A binder at this site on a Rieske domain-containing protein from Corynebacterium must reconcile two kinds of chemistry. Strands bearing leucine, valine, alanine and tryptophan offer nonpolar surface, while acidic side chains lie close by and are costly to strip of water. Structures and binding outcomes here were computed, and experiments might show otherwise.

Target sequence: MTHLVLIAAVDELSPGTIRVFPREDTGLGAPLALVRDLNGEFHAVEDSCPHVGASFGRGVVHPDAVIECPLHHGLWCLRSGDAVRYPARTPAKIRRVEVREGGVWVSAGG

Starting nanobody, numbered sequentially along the chain: EVQLVESGGGLVQAGGFLRLSCELRGSTFSLRNVAWFRQAPGKEREFVAGMSVVPSYNEFVKGRFTISRDNAKSTVYLQMSSLKPEDTAIYFCARGKYRGLSVDPDEFAYWGRGTQVTVSS

Co-folded model of the target and the binder:
């Protein structure tokens, strides 16, 4: 059963930014990229670009909740994980995010 | 090695207040994943409040209880006000396995022995 873990305060990220959290923060099997999109909504994705495994941490946040991998510039939808632009082809691994009373909660393995 | 010591429990009339303390002893560590749980007779342990980067509260105590910390004393506090008989329970502090705060007791590695809070009607 998946549990939610409070990992960040809302005000720690400005819109359009990405913060990487190590496995030790969440209990997940891989690092997590927390993304605040240009409209201020939070998204979480496993921090390994499905193309070749690069971190999204230095990536670019685009409109409509799309993230760009910094290495080969593939695009993925942060809501669904779907690949949007080559070389993205394999979906990104999205985790559920909830915002509660100024805190950002993400799904963790259990 | 890591030890959590609760204090401040007791008997109080409905409408009263108490302040619980949880001192963390042993090694240097952050208080960001320390939480209070409670357990009434015949019930499961339930999350009450947690520190993390921001305070988090169970809905049943929101507005009445306040969690805070003193990093210099390695202590987390639970200020309880407007107490009700339904708040009667053993209150435990606990520290999580991971630096993120969970509300699930199974995600906590270190537990205190608990302190009894009894609210008379």
């Amino acid at each position: 059963m998946t549990h939610l873990v409070l990992i960040a305060a809302v005000d720690e990220l400005s819109p359009g930014t990405i913060r990487v959290f190590p496995r030790e923060d969440t209990g997940l099997g891989a690092p997590l990229a927390l993304v605040r999109d240009l409209n201020g909504e939070f998204h979480a994705v496993e921090d390994s670009c499905p193309h070749v495994g690069a971190s999204f941490g230095r990536g670019v946040v685009h409109p409509d909740a799309v993230i760009e991998c910094p290495l080969h510039h593939g695009l993925w939808c942060l809501r669904s994980g779907d690949a949007v632009r080559y070389p993205a082809r394999t979906p990104a691994k999205i985790r559920r995010v909830e915002v509660r009373e100024g805190g950002v909660w993400v799904s963790a393995g259990g | 090695e890591v030890q959590l010591v609760e204090s401040g429990g007791g008997l109080v009339q409905a409408g009263g207040f108490l302040r619980l303390s949880c001192e963390l002893r042993g090694s240097t560590f952050s208080l960001r994943n320390v939480a209070w749980f409670r357990q009434a007779p015949g019930k499961e342990r339930e999350f009450v409040a947690g520190m993390s980067v921001v305070p988090s509260y169970n809905e049943f105590v929101k507005g009445r209880f306040t969690i805070s910390r003193d990093n210099a004393k390695s202590t987390v506090y639970l200020q309880m006000s407007s107490l009700k008989p339904e708040d009667t329970a053993i209150y435990f502090c606990a520290r999580g396995k991971y630096r993120g705060l969970s509300v699930d007791p199974d995600e906590f590695a270190y537990w205190g022995r608990g302190t009894q809070v009894t609210v008379s009607s």

In the starting model, the binder's CDR2 lay against target L6, A8, A9 and W105, and its framework K62 formed a salt bridge with target E101. CDR3 made backbone hydrogen bonds to target L6, E24 and D25. Each candidate changed the binder and was compared with the running best.

The first candidate, D104→E, lengthened a CDR3 aspartate that touched and hydrogen-bonded to target H3. The variant showed improved predicted binding and became the running best. Glutamate still rested on H3 but lacked the hydrogen bond, so the contacts did not explain the gain.

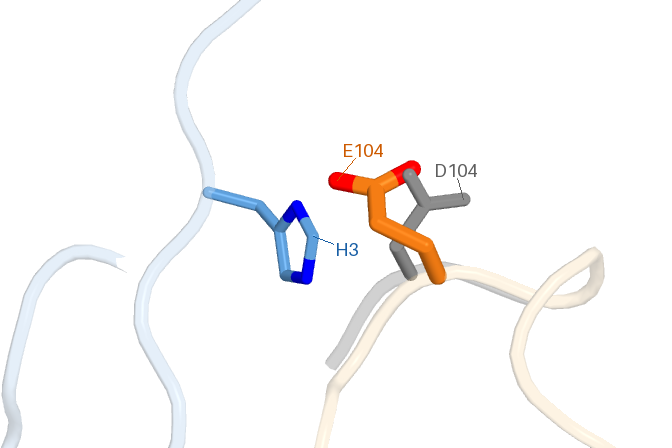
D104→E beside target H3, with the old side chain gray, the new one orange and target residues blue. Each close-up shows one of several predicted models, with close polar atoms joined by dashes; the text goes by what most predictions agree on, which may be fewer bonds.

R99→K and E107→S came next, both in CDR3. The arginine lay against target D25 and bonded to E24 backbone to backbone, while the glutamate touched target H3. The pair was predicted to reduce affinity and was dropped. Lysine moved the backbone bond to D25 and serine only grazed H3; either difference might have mattered.

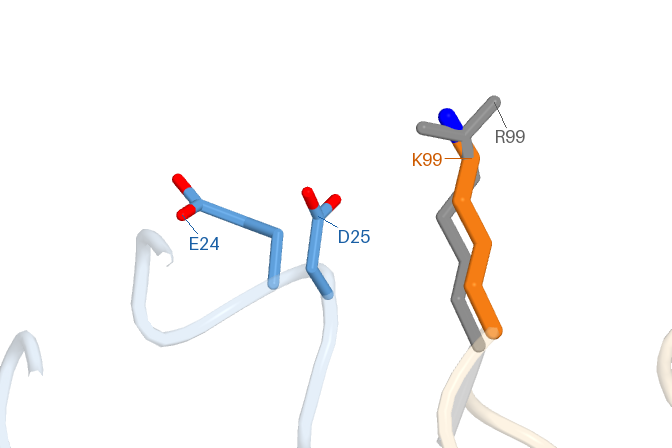
R99→K near target E24 and D25.

V54→P, Y98→E and L101→N replaced a CDR2 valine on target L6, a CDR3 tyrosine across target E24, T26 and G27, and a CDR3 leucine that both covered L6 and bonded to its backbone. The binder was now expected to bind far less readily. No reliable pose emerged. Lost nonpolar cover and an acid placed near target acids were plausible causes.

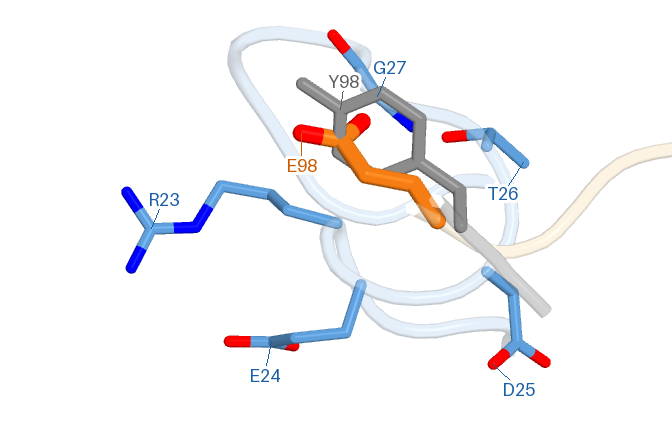
Y98→E laid onto the earlier design's pose, beside target R23 through G27.

S56→A, G100→A and V103→E altered two residues resting on target W105, in CDR2 and CDR3, and a glycine bonded to the backbone of target D25. Predicted binding improved, and all three were carried forward. Binder A56 and E103 stayed on W105, while A100 kept its bond and nestled against target V5, I7 and T26. Binder R99 switched its backbone bond from target E24 to D25, and binder S52 and Y98 eased off target L6 and E24, respectively. No single change could be credited.

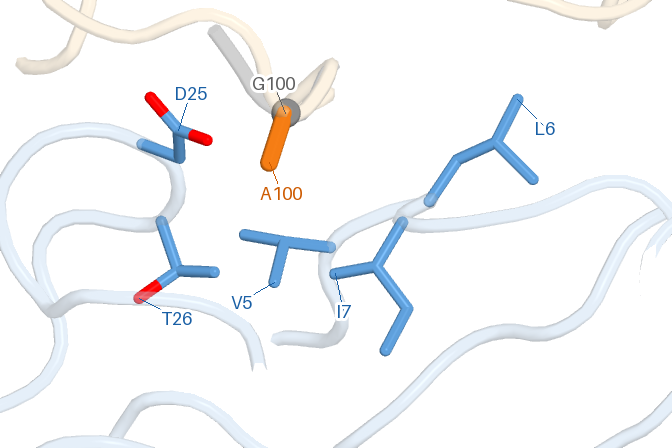
G100→A among target V5, L6, I7, D25 and T26.

A56→L and A100→F enlarged the alanine on target W105 and the one against target V5, I7 and T26. Put simply, the binder was predicted to stick far less tightly. The model could not place it with confidence, perhaps because one or both positions lacked room.

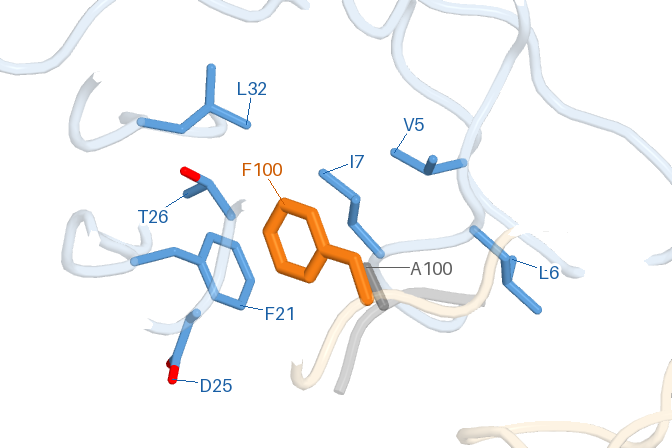
A100→F near target V5, I7, F21 and T26.

A100→G and E104→D restored two original residues, removing the methyl group against target V5, I7 and T26 and shortening the acid on target M1 and H3. The variant showed essentially unchanged predicted binding, and the running best stood. Glycine kept only the backbone bond to target D25, aspartate skimmed H3, and the contacts of binder S52, Y98 and R99 reverted. Unless the two effects cancelled, neither A100 nor E104 was essential here.

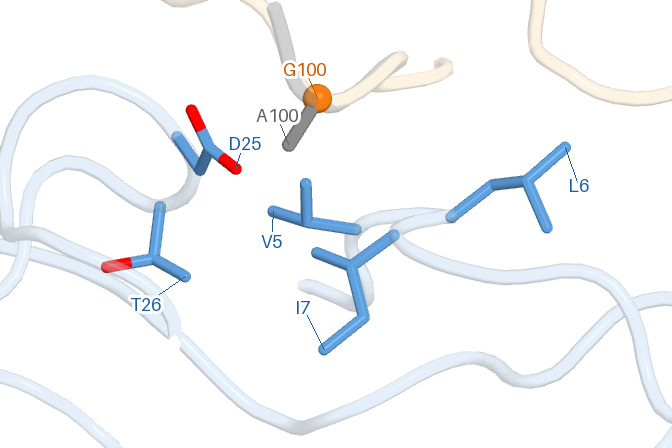
A100→G beside target V5, I7, D25 and T26.

V54→I, A56→S and A100→G changed the valine on target L6, the alanine on target W105 and the alanine tucked against target V5, I7 and T26. The model classed the set as affinity-reducing. Isoleucine merely brushed L6 and its surroundings, serine stayed on W105, and glycine again lost the side-chain packing. Since glycine had been tolerated in the preceding candidate, suspicion fell on the CDR2 changes.

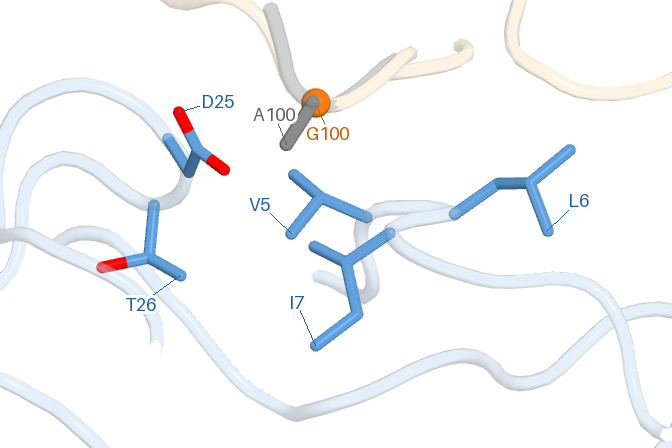
A100→G near target V5, L6, I7, D25 and T26.

A100→F and L101→Y put aromatic rings on adjacent residues whose backbones bonded to target D25 and L6, respectively. The binder was now predicted to bind much less readily. It had no dependable pose, which suggested that this closely held stretch of CDR3 could not accommodate so much bulk.

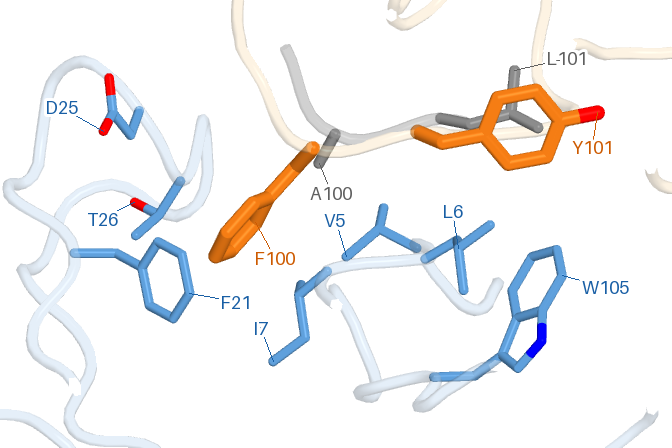
A100→F and L101→Y near target V5, L6, I7, D25 and W105.

A56→L and E103→D changed two residues lying on target W105. Computed binding worsened sharply, and no trustworthy pose was found. Both candidates containing binder L56 had fared this way, consistent with crowding at the tryptophan, although the leucine was never tested alone.

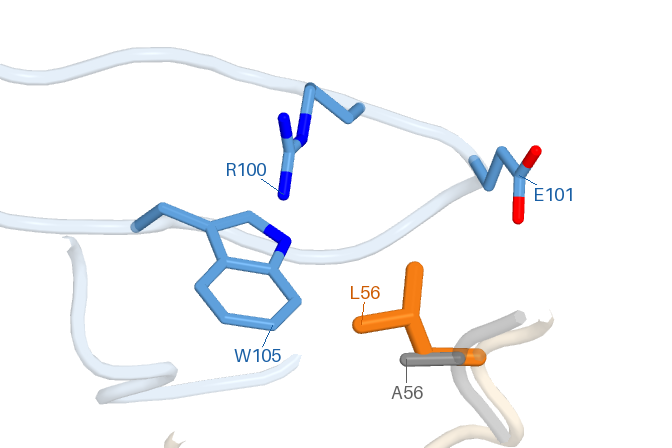
A56→L near target R100, E101 and W105.

L101→F alone replaced the leucine that covered target L6 and bonded to its backbone. In plain terms, the binder was expected to stick less tightly. Phenylalanine kept both interactions and reached target W105, while binder V53 and V54 picked up target L6 and G102, respectively. Added contact was therefore no guarantee of benefit; the rigid ring may have fitted less comfortably than leucine.

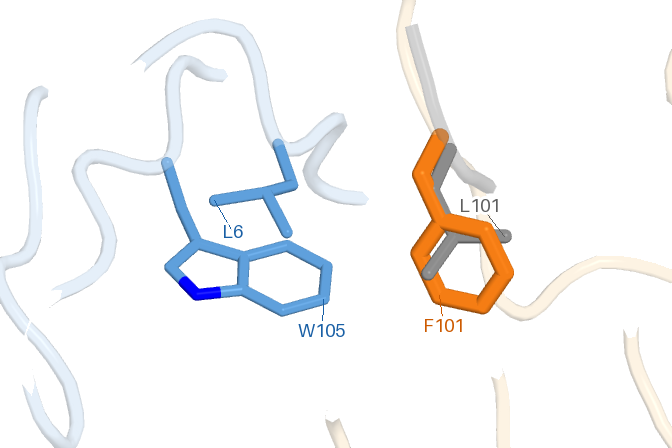
L101→F beside target L6 and W105.

V53→A, Y98→D and E103→P altered the valine on target A8 and A9, the tyrosine on target T26 and G27, and the glutamate on target W105. The variant showed greatly reduced predicted binding, with no convincing pose. Lost packing, an acid near target D25 and a proline constraining CDR3 could each have contributed.

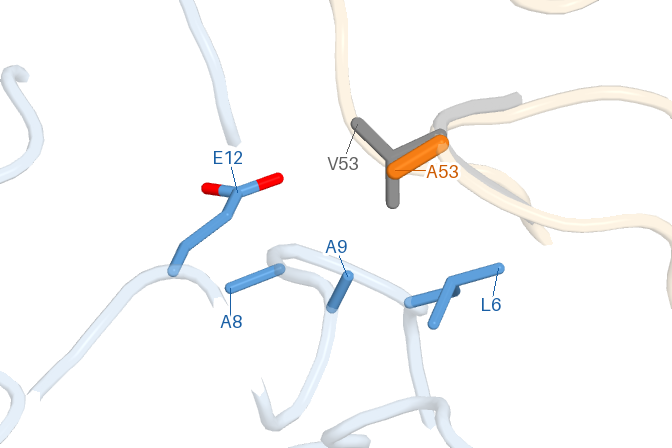
V53→A laid onto the earlier design's pose, near target L6, A8, A9 and E12.

S52→D and V53→E introduced acids into CDR2, where the serine grazed target L6 and the valine rested on target A8 and A9. The pair was scored by the model as strongly affinity-reducing. Aspartate pressed on nonpolar L6, and glutamate left the alanines to sit near target E12. Charge repulsion and the cost of burying a carboxylate were likely reasons.

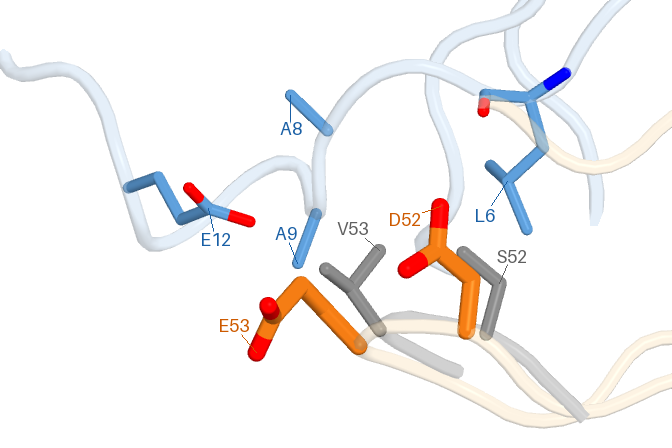
V53→E and S52→D near target L6, A8, A9 and E12.

L31→K and S52→A changed a CDR1 leucine with no lasting target contact and the serine at the edge of target L6. The binder was now expected to bind more readily, and this became the running best. Lysine stayed clear of the target, alanine only skimmed L6, and binder V53 lost its contact with target A9. These contacts offered no explanation.

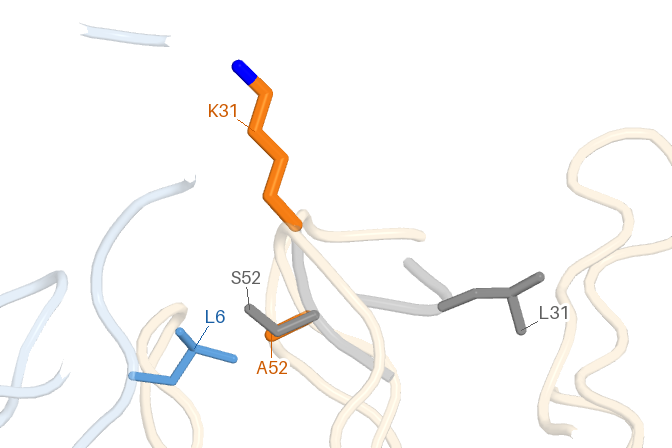
S52→A and L31→K, shown with target L6.

V53→H replaced the valine resting on target A8. Predicted binding worsened. Histidine gave up A8 and only brushed target E12, although binder R99 was no longer close to the like charge of target R19. As an isolated change, it suggested that this spot suited a compact nonpolar side chain.

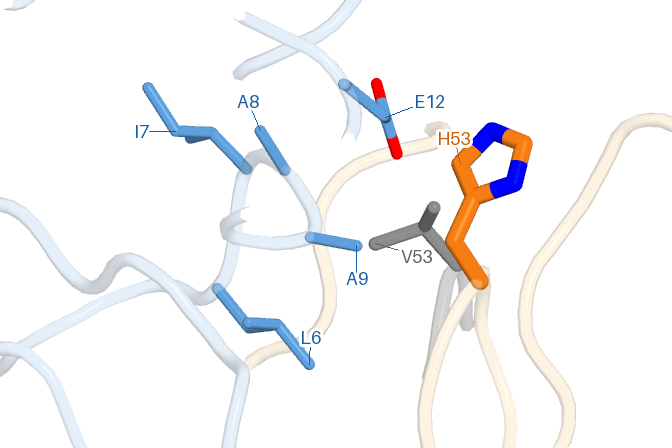
V53→H near target A8, A9 and E12.

Y98→R and R99→K changed the tyrosine across target D25, T26 and G27 and the arginine that bonded to D25 while lying near target R19. Simply put, the modelled binder stuck less tightly. Both replacements kept the packing, and lysine retained the backbone bond without the proximity to R19. The contacts left the decline unexplained.

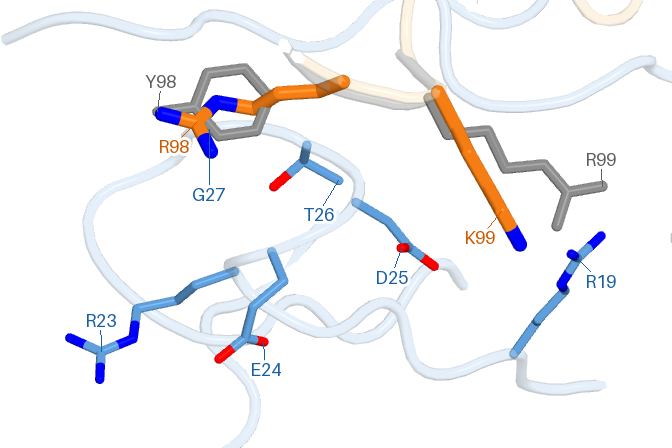
Y98→R and R99→K beside target R19 and R23 through G27.

R99→L and S102→T replaced that same arginine on target D25 and a CDR3 serine grazing target H3, L4 and V5. The variant showed reduced predicted binding. Leucine kept the D25 contacts and threonine settled on H3 and V5, while binder A100 lost V5 and binder V53 gained target L6. Threonine may have displaced the loop, or the positive charge near D25 may have been missed.

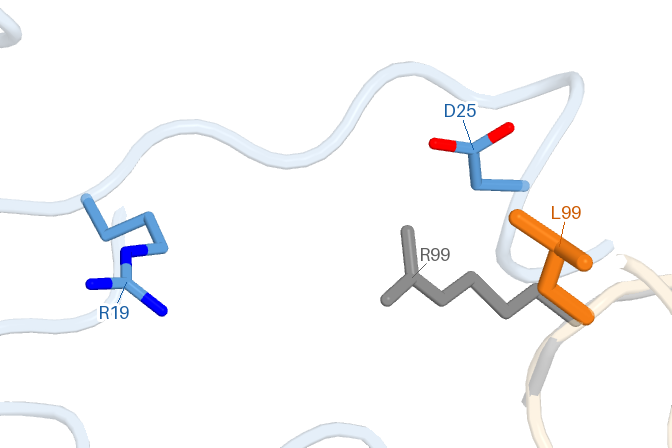
R99→L near target R19 and D25.

V54→T and E104→P changed the valine on target L6 and A9 and the glutamate on target H3. The prediction marked them as affinity-reducing. Threonine kept only A9, with binder V53 moving onto L6. Proline remained on H3, but binder A100 and E103 lost target V5 and W105, respectively. A hydroxyl beside nonpolar surface or a stiffened CDR3 could have been responsible.

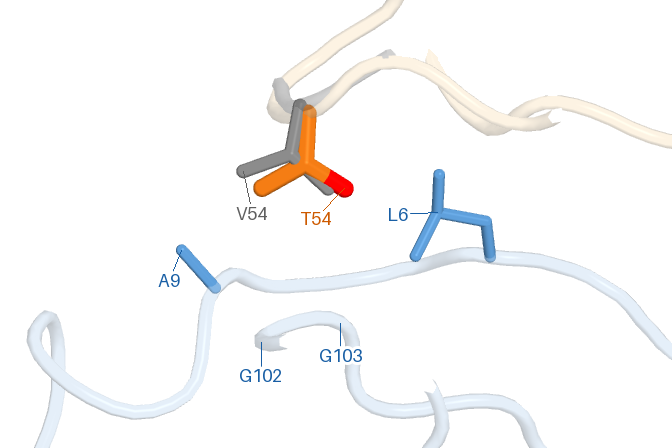
V54→T near target L6, A9, G102 and G103.

Y98→T and L101→Y replaced the tyrosine spanning target D25 to G27 and the leucine on target L6. The binder was now predicted to bind far less readily, and its position could not be resolved. A ring at binder position 101 again accompanied a decline, though the loss of Y98 may have added to it.

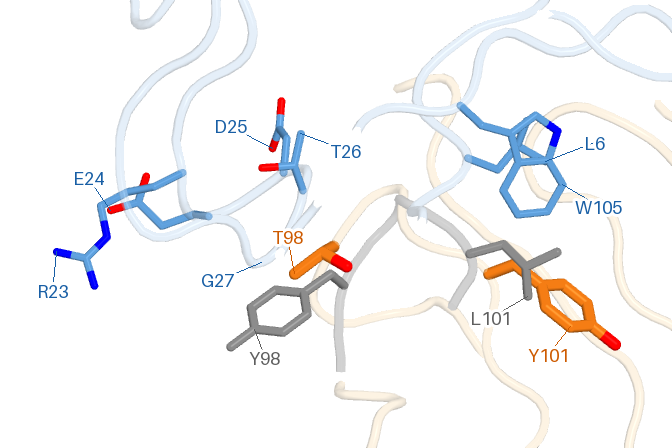
Y98→T and L101→Y near target L6, R23 through G27, and W105.

E107→A and A109→D changed a CDR3 glutamate that just reached target H3 and an alanine with no persistent target contact. Computed binding improved, and both were kept. Neither new residue held a contact, and binder A100 lost target V5, so any benefit was presumably indirect, perhaps through the shape of the loop.

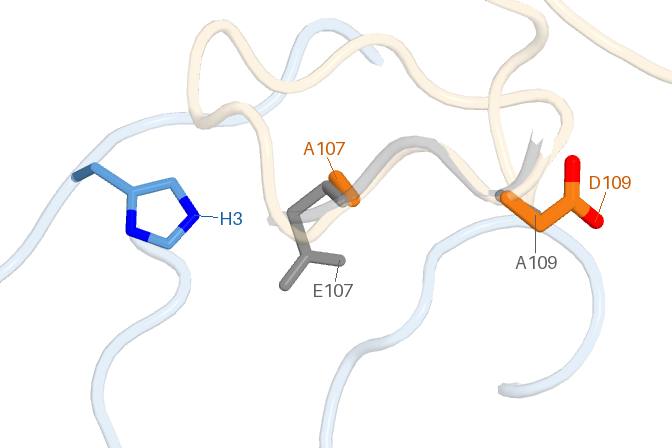
E107→A and A109→D, shown with target H3.

This candidate was the best overall, with a confidently modelled interface and much better predicted binding than the start. It carried L31→K, S52→A, S56→A, G100→A, V103→E, D104→E, E107→A and A109→D.

Final sequence: EVQLVESGGGLVQAGGFLRLSCELRGSTFSKRNVAWFRQAPGKEREFVAGMAVVPAYNEFVKGRFTISRDNAKSTVYLQMSSLKPEDTAIYFCARGKYRALSEEPDAFDYWGRGTQVTVSS

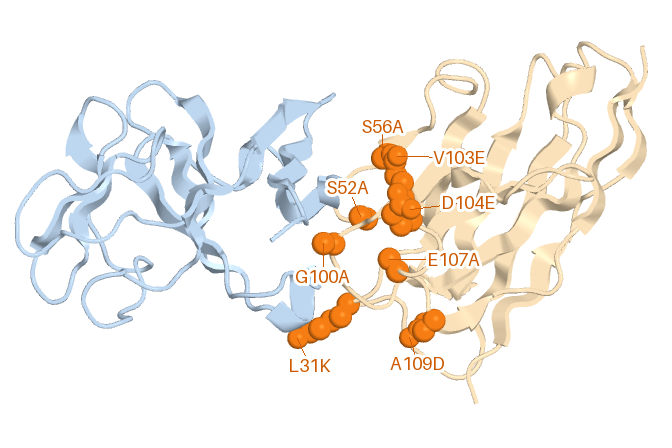
The final complex, with the target pale blue, the binder pale orange and side chains that differ from the start as orange spheres.

For this target, the predictions favored a CDR3 anchored by backbone hydrogen bonds, from binder positions 99 and 100 to target D25 and from 101 to target L6. The preferred side chains were tyrosine at 98 across target D25 to G27, arginine at 99, alanine or glycine at 100, and leucine at 101. In CDR2, they favored valines at 53 and 54 over target L6, A8 and A9, and a small residue at 56 on target W105. Binder E103 on target W105, E104 on target H3 and the salt bridge from binder K62 to target E101 completed the interface, though that bridge was never varied.

The predictions disfavored bulk at binder positions 56 and 100, rings at 101, acids at 52, 53 and 98, polar replacements for the CDR2 valines, and prolines at the interface. Most of these changes were tested only in combination; the clearest evidence was for keeping binder V53 and L101.